# Side-chain swaps in a minibinder against a CHY-type domain-containing protein

The target was a CHY-type domain-containing protein from Halobacteria.

Target sequence, possibly one domain of the protein: MQLVGEIPVYGLEVGPETRCEHYRGERDVVAFRFACCERYYPCFRCHAAVADHEAGGWPETRFDEPSVLCGACGTTLTAPTYLDSDSRCPACEAPFNPGCKDHLEYYLER

Starting binder sequence: GRRIRRVARLKAKYRRRFVYYERKYVKYYYRYRKAGKNSKKGKKLRKKAKKIRKIIRKLLKIIRRLRKIYRRLAAA

Computed backbone of the complex, before any changes:
């Protein structure tokens, strides 16, 4: 478990900016909240490796609730704000990995 | 140049405003959750949070536009 500010982030080899065993790139600084347990993980693979239950993506009915974490600065975002961010943190300008969009179905129910 | 520095300062200004309202939104959202979705207090807090969300959306649009302007100036 890694704390980013006061927010615990779970997974494998989670760094202070929420890089993990599976994604160690400069832009891998996003963690996602899972509806099944309401915990933040750097990626769906971290959730699959650590959790004792099936993953549940964040539902559209809860998009008014913060569910995306910028590991670079600790700002939480709602899913719509994250999606509209052009893969860059609106608070600190840290670039996000745009490749996370290839796996959005694991993180978000739209 | 002078223009790119001005745009960078504006970007930083609007990023600071974004951070302020995003933190405010989180605070009001969790107060709303604690008060209960259907309570009188909860309904008031939700209205405040919705107003804050509108401000955040406007700030994000400004930030995205300033990013585009900055990229154009940096490429020149």
């Amino acid at each position: 478990m890694q704390l980013v500010g006061e927010i615990p982030v779970y997974g494998l080899e989670v760094g202070p900016e929420t890089r993990c065993e599976h994604y160690r790139g400069e832009r891998d600084v996003v963690a996602f909240r899972f509806a099944c347990c309401e915990r933040y993980y750097p990626c769906f693979r971290c959730h699959a490796a650590v959790a004792d239950h099936e993953a549940g993506g964040w539902p559209e009915t809860r998009f008014d609730e913060p569910s995306v974490l910028c590991g670079a600065c600790g700002t939480t975002l709602t899913a719509p704000t994250y999606l509209d961010s052009d893969s860059r943190c609106p608070a600190c300008e840290a670039p996000f990995n745009p490749g996370c969009k290839d796996h959005l179905e694991y993180y978000l129910e739209r | 140049g002078r223009r790119i520095r001005r745009v960078a300062r504006l970007k930083a200004k609007y990023r600071r405003r974004f951070v302020y309202y995003e933190r405010k939104y989180v605070k009001y959202y969790y107060r709303y959750r604690k008060a209960g979705k259907n309570s009188k207090k909860g309904k008031k807090l939700r209205k405040k949070a919705k107003k804050i969300r509108k401000i955040i959306r406007k700030l994000l649009k400004i930030i995205r536009r300033l990013r585009k302007i900055y990229r154009r100036l940096a490429a020149a």

Nothing was measured experimentally; all structures and binding effects were computational predictions.

1. Leucine in place of Phe18, together with phenylalanine in place of Val19, left the starting design a far weaker binder in the prediction. Both positions lay in the binder's first helix. Phe18 had rested against a largely nonpolar patch formed by target Leu77, Thr81, Pro90 and Ala91, while Val19 had met Ala91 alone. The variant could not be placed reliably on the target. Leucine may have underfilled the patch, or the new ring may have crowded Ala91, but the trial did not separate these effects. The starting sequence remained the working design.

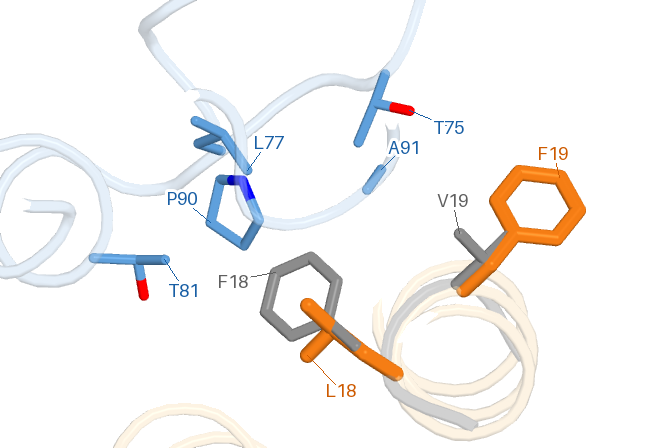
Leucine in place of Phe18 and phenylalanine in place of Val19, overlaid on the earlier pose, with old side chains gray, new ones orange, and target Thr75, Leu77, Thr81, Pro90 and Ala91 blue. Throughout, dashed lines are the polar contacts of just the one model drawn; the text goes by what most predictions agree on, which may be fewer bonds.

2. With arginine in place of Ala12 in the first helix and leucine in place of Ala49 in the second, predicted recognition of the target was far better. Neither position held a lasting target contact before or after. Elsewhere, binder Glu22 settled against target Leu77 and binder Arg64 against target Asp86, while binder Arg15 lost its hydrogen bond to the backbone of target Ala91. The benefit was presumably indirect, perhaps through the seating of the helices or added positive charge toward an acidic target. Neither swap could be credited alone, and both entered the working design.

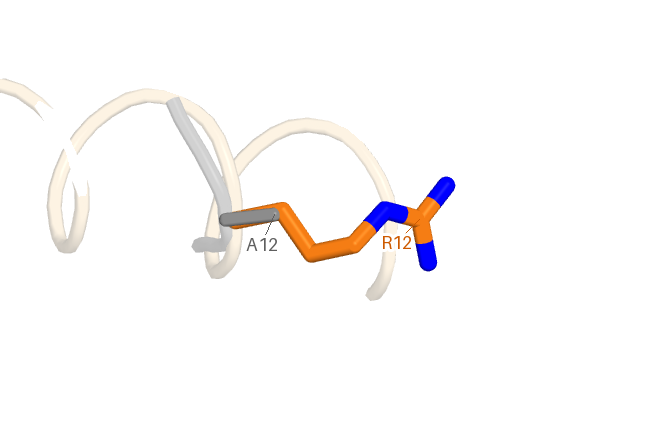
Arginine in place of Ala12, with no target residue near enough to be drawn.

3. A variant with asparagine in place of Lys11 was expected to bind the target far more weakly than the working design. This first-helix lysine had formed a salt bridge with target Glu93 in the starting design, but only grazed it in the working design, as did the asparagine. Farther away, binder Leu60 lost contact with target Asp84, and binder Arg64 lost its salt bridge to target Asp86. Removing a positive charge near an acidic surface may have mattered, though the local contacts did not explain so large a drop. The swap was dropped.

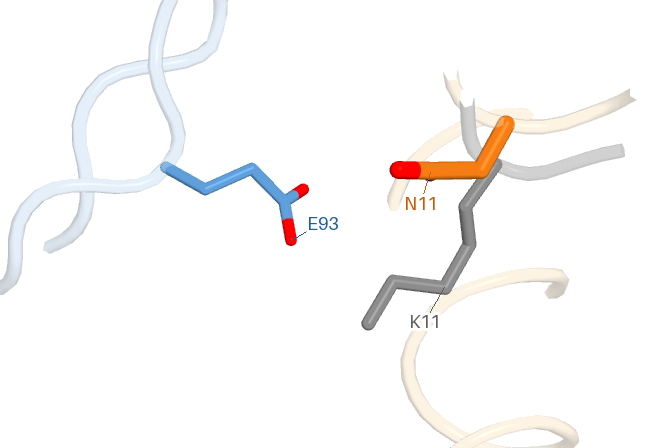
Asparagine in place of Lys11, shown with target Glu93.

4. Glutamate in place of Tyr29 made the design bind much worse in the model. From the first helix, the tyrosine had lain against target Asp64, Glu65 and Pro66 and formed a hydrogen bond with Glu65. No dependable bound arrangement emerged for the variant. Glutamate removed the broad ring and brought a negative charge to a position facing an acidic loop, and either change could have hurt. The working design kept Tyr29.

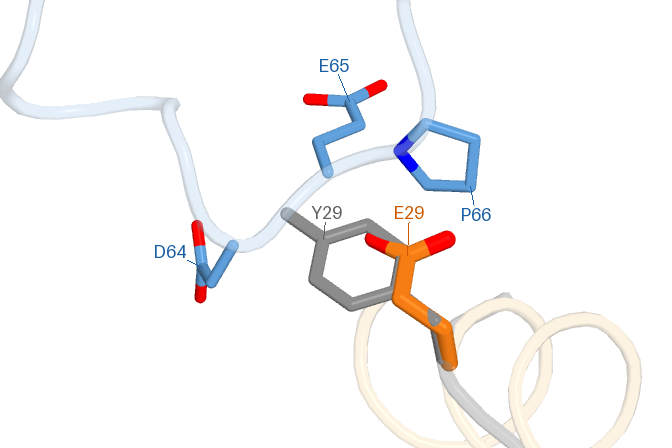
Glutamate in place of Tyr29, overlaid on the earlier pose beside target Asp64, Glu65 and Pro66.

5. With asparagine in place of Tyr29, the computed strength of binding shrank sharply. The tyrosine's contacts with target Asp64, Glu65 and Pro66 again gave way to an uncertain placement of the binder. Since asparagine is neutral, charge repulsion could not account for both results at this position. More likely, the loop favored a large ring to lean on and a hydroxyl able to reach Glu65. The swap was not kept.

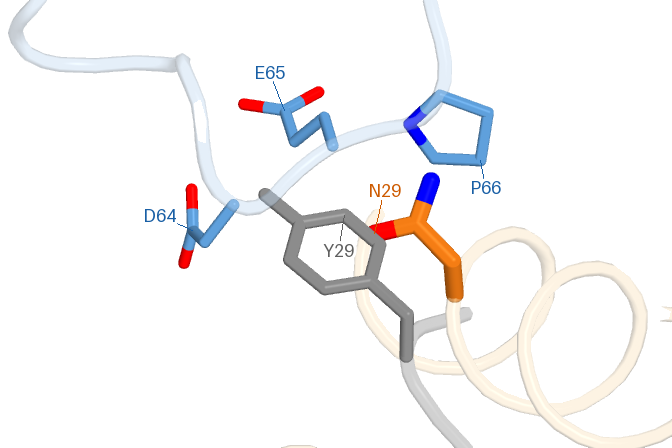
Asparagine in place of Tyr29, shown with target Asp64, Glu65 and Pro66.

6. Tyrosine in place of Phe18 left the design a much weaker predicted binder. The swap added only a hydroxyl to the ring that had sat among target Leu77, Thr81, Pro90 and Ala91, yet the modelled complex became unreliable. A buried hydroxyl needs both room and a hydrogen-bond partner to make up for the water it sheds, and this patch may have offered neither. Phe18 stayed.

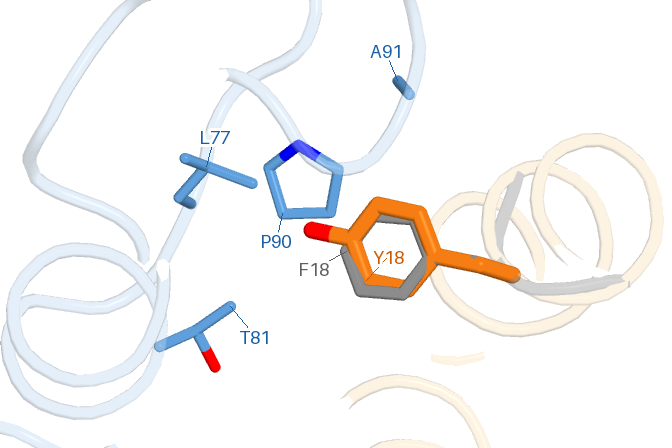
Tyrosine in place of Phe18, overlaid on the earlier pose with target Leu77, Thr81, Pro90 and Ala91.

7. With tryptophan in place of both Val19 and Arg67, modelled recognition of the target was far poorer. Val19 had touched target Ala91. Arg67, in the second helix, had hydrogen-bonded to the backbone of target Ser85, Arg88 and Cys89 and formed a salt bridge with target Glu93, while lying against Arg88 despite their like charges. The variant had no trustworthy position on the target. Tryptophan lacks arginine's charge and its multiple hydrogen-bond donors, but extra bulk at position 19 could also have been responsible. Both swaps were set aside.

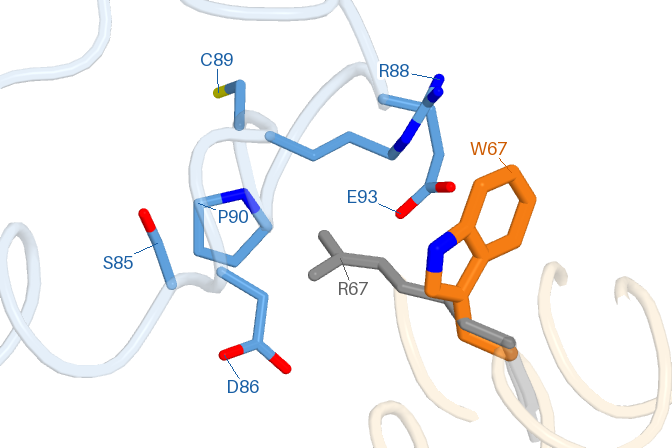
Tryptophan in place of Arg67, overlaid on the earlier pose with target Ser85, Asp86, Arg88, Cys89, Pro90 and Glu93.

8. The variant with methionine in place of Phe18 and histidine in place of Tyr25 was expected to hold the target much more loosely than the working design. Phe18 had covered the patch around target Leu77 and Pro90. Tyr25, two turns along the same helix, had leaned on target Thr78 and hydrogen-bonded to the backbone of target Asp64. The new contacts could not be assigned with confidence. Flexible methionine may have been a poor substitute for a flat ring, and histidine may have been too short to reach Asp64. Neither swap was carried forward.

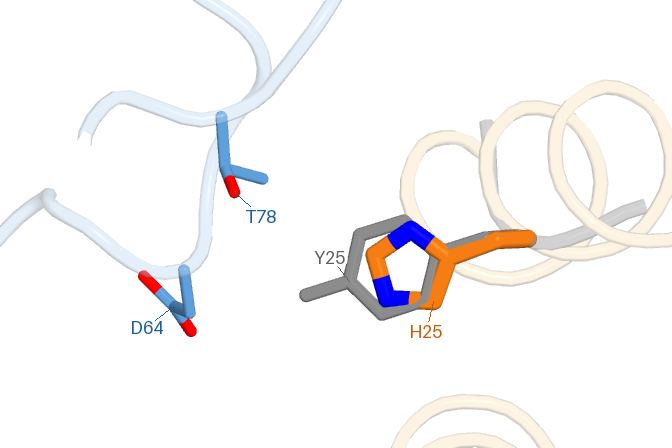
Histidine in place of Tyr25, overlaid on the earlier pose with target Asp64 and Thr78.

9. Methionine in place of Ile56 was predicted to make the design bind far worse. The second-helix isoleucine had only brushed target Thr81. Methionine made no consistent target contact, and the binder as a whole sat differently on the target. The branched isoleucine may therefore have helped to support the binding geometry while contributing little contact itself. The working design retained it.

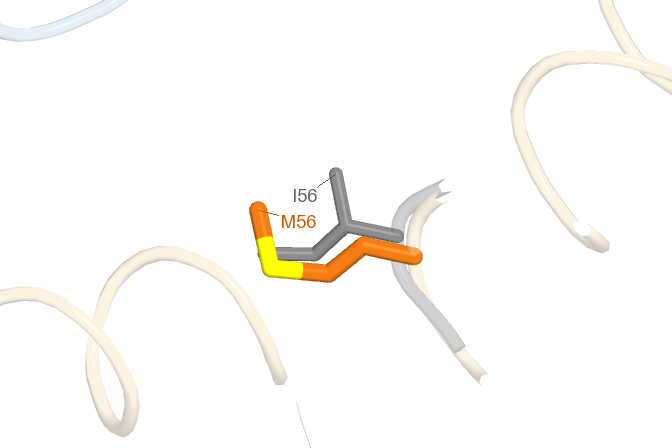
Methionine in place of Ile56, with the old binder overlaid on the new pose and no target residue near enough to be drawn.

10. For the variant with leucine in place of Val26, the predicted strength of binding fell steeply. Both side chains made only glancing contact from the first helix with target Pro66 and Thr76. One turn away, however, binder Tyr29 no longer rested on target Asp64. The longer leucine may have disturbed the fit of that neighbor against the acidic loop. Val26 was kept.

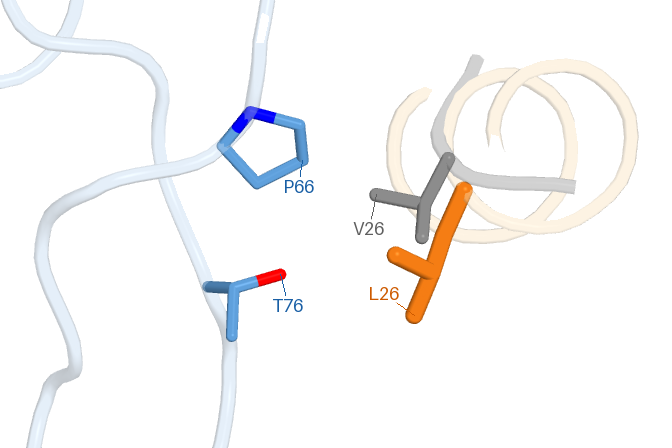
Leucine in place of Val26, shown with target Pro66 and Thr76.

11. Isoleucine in place of Tyr30 and valine in place of Ala74 left the design a far weaker binder by computation. Tyr30, in the first helix, had just skimmed the target's Arg33, and Ala74, in the second, had held no regular target contact. The variant yielded no convincing complex, which those sparse contacts did not explain. Both incoming residues branch close to the backbone and favor helices less than alanine does, so an effect on the binder's own structure was possible. Neither swap was adopted.

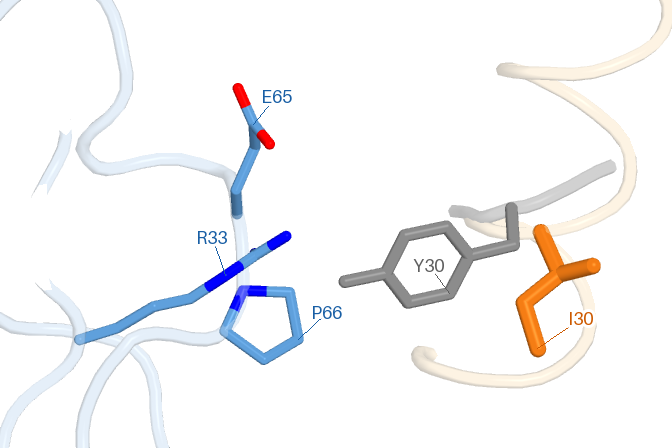
Isoleucine in place of Tyr30, shown with target Arg33, Glu65 and Pro66.

12. With glutamate in place of Phe18 and phenylalanine in place of Val19, predicted recognition was much poorer. The original pair had together covered target Leu77, Thr81, Pro90 and Ala91, whereas the variant's placement was unresolved. Burying a carboxylate against that patch would probably be costly. As in the first trial, though, the larger residue at position 19 could have shared the blame. The working design was unchanged.

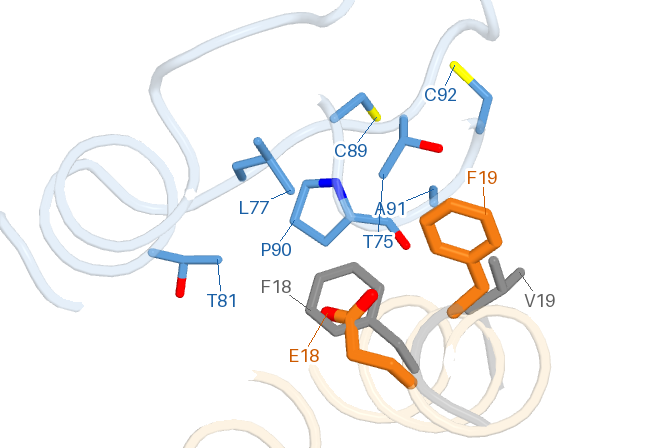
Glutamate in place of Phe18 and phenylalanine in place of Val19, overlaid on the earlier pose with target Thr75, Leu77, Thr81, Cys89, Pro90, Ala91 and Cys92.

13. A design with valine in place of Phe18 and asparagine in place of Tyr29 was expected to bind far more weakly than the working design. The swaps removed one ring from the target's nonpolar patch and another from its loop at Asp64 to Pro66, and no reliable binding mode remained. Asparagine at position 29 had already been very damaging alone, so this trial said little about valine itself. Both swaps were discarded.

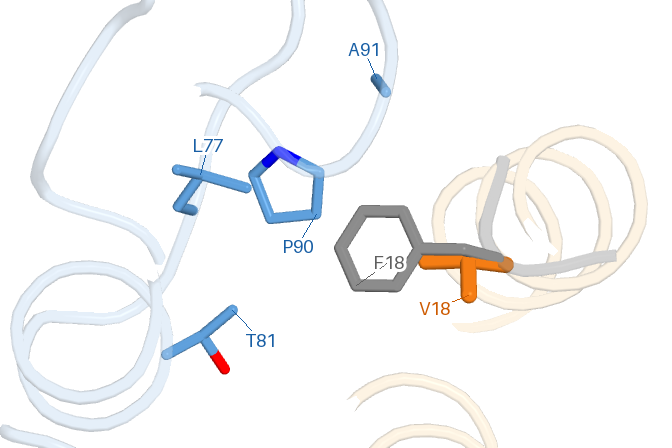
Valine in place of Phe18, overlaid on the earlier pose with target Leu77, Thr81, Pro90 and Ala91.

14. Aspartate in place of Glu22 and threonine in place of Val26 made the design bind much worse in the prediction. Glu22 had lain against Leu77 in a target strand, and Val26 had lightly touched target Pro66 and Thr76. The model could not settle where the variant sat. Aspartate held the negative charge on a shorter side chain, while threonine exchanged a methyl group for a hydroxyl. Either might have put a polar group in an unfavorable spot, and neither was retained.

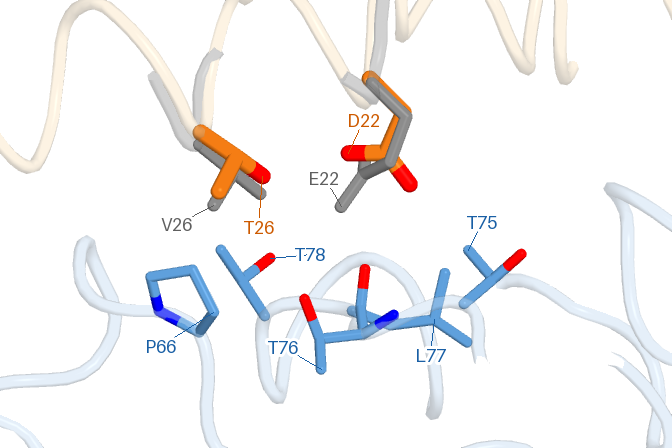
Aspartate in place of Glu22 and threonine in place of Val26, overlaid on the earlier pose with target Pro66, Thr75, Thr76, Leu77 and Thr78.

15. With asparagine in place of Glu22, the computed strength of binding grew. The residue traded its contact with target Leu77 for a hydrogen bond to the backbone of target Thr76. A neutral amide can donate a hydrogen bond, unlike the carboxylate of glutamate or aspartate, which plausibly suited this strand. The gain came even though binder Arg15 lost contact with target Glu93, binder Leu60 parted from target Asp84, and binder Arg64 lost its salt bridge to target Asp86. The latter two losses had also appeared in trial 3, so they were unlikely to explain that setback by themselves. Asn22 joined the working design.

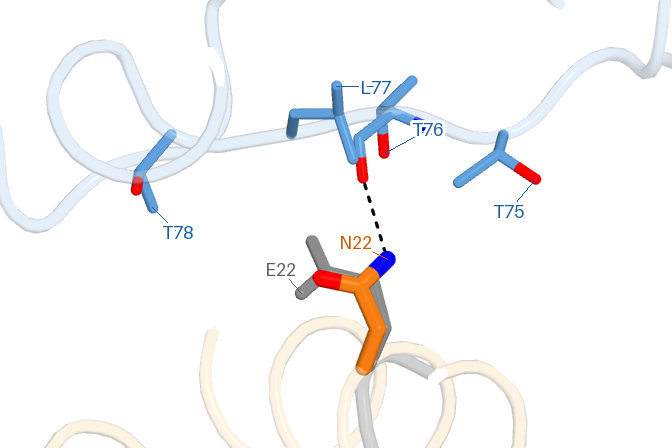
Asparagine in place of Glu22, shown with target Thr75, Thr76, Leu77 and Thr78.

16. Histidine in place of Phe18 left the design a far weaker binder in the model. Phenylalanine had still been seated against target Leu77, Thr81, Pro90 and Ala91, but the histidine variant could not be positioned with any certainty. Its ring is smaller and more polar. Taken with the tyrosine result, this suggested that the patch favored phenylalanine's particular size and nonpolar surface. The swap was rejected.

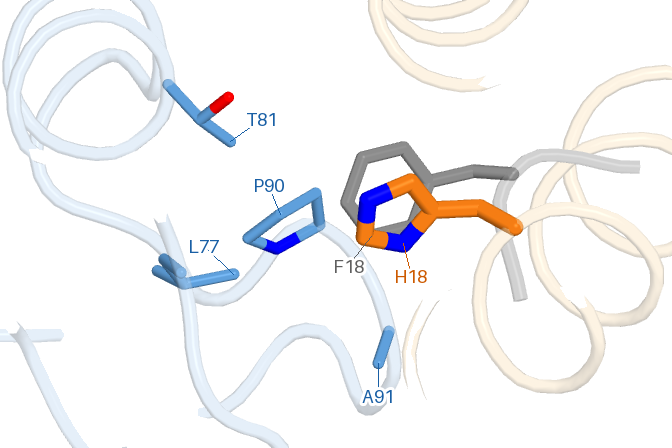
Histidine in place of Phe18, shown with target Leu77, Thr81, Pro90 and Ala91.

The best design overall carried arginine in place of Ala12, asparagine in place of Glu22 and leucine in place of Ala49. It was predicted to bind far better than the starting design, and its interface was modelled with confidence.

Final binder sequence: GRRIRRVARLKRKYRRRFVYYNRKYVKYYYRYRKAGKNSKKGKKLRKKLKKIRKIIRKLLKIIRRLRKIYRRLAAA

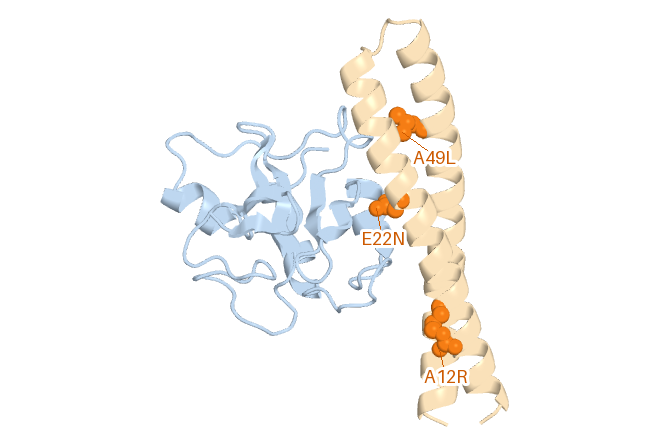
The whole final complex, with the target pale blue, the binder pale orange, and the side chains that differ from the start as orange spheres.

Against this target, the predictions favored a first helix that set Phe18 on the patch of target Leu77, Thr81, Pro90 and Ala91, with binder Val19 and Arg15 alongside. Farther along, they favored a neutral amide at position 22 for the backbone of target Thr76, and tyrosine at position 29 for the acidic loop. Binder Tyr25 reached target Asp64 in the same loop, and binder Arg33 formed a salt bridge with target Glu65. On the second helix, Leu60 supplied nonpolar contact with target Thr81 and Pro90, Arg64 and Arg67 hydrogen-bonded to target loop backbone, and Arg67 paired with target Glu93, though none of these three was swapped alone.

Outside the main contacts, the predictions favored Arg12 and Leu49 as a pair, and keeping Lys11, Val26 and Ile56. They argued against polar rings at position 18, shorter polar side chains at position 29 and, less certainly, bulky aromatics at position 19. They also cautioned against treating a residue as free to change simply because it made little contact with the target.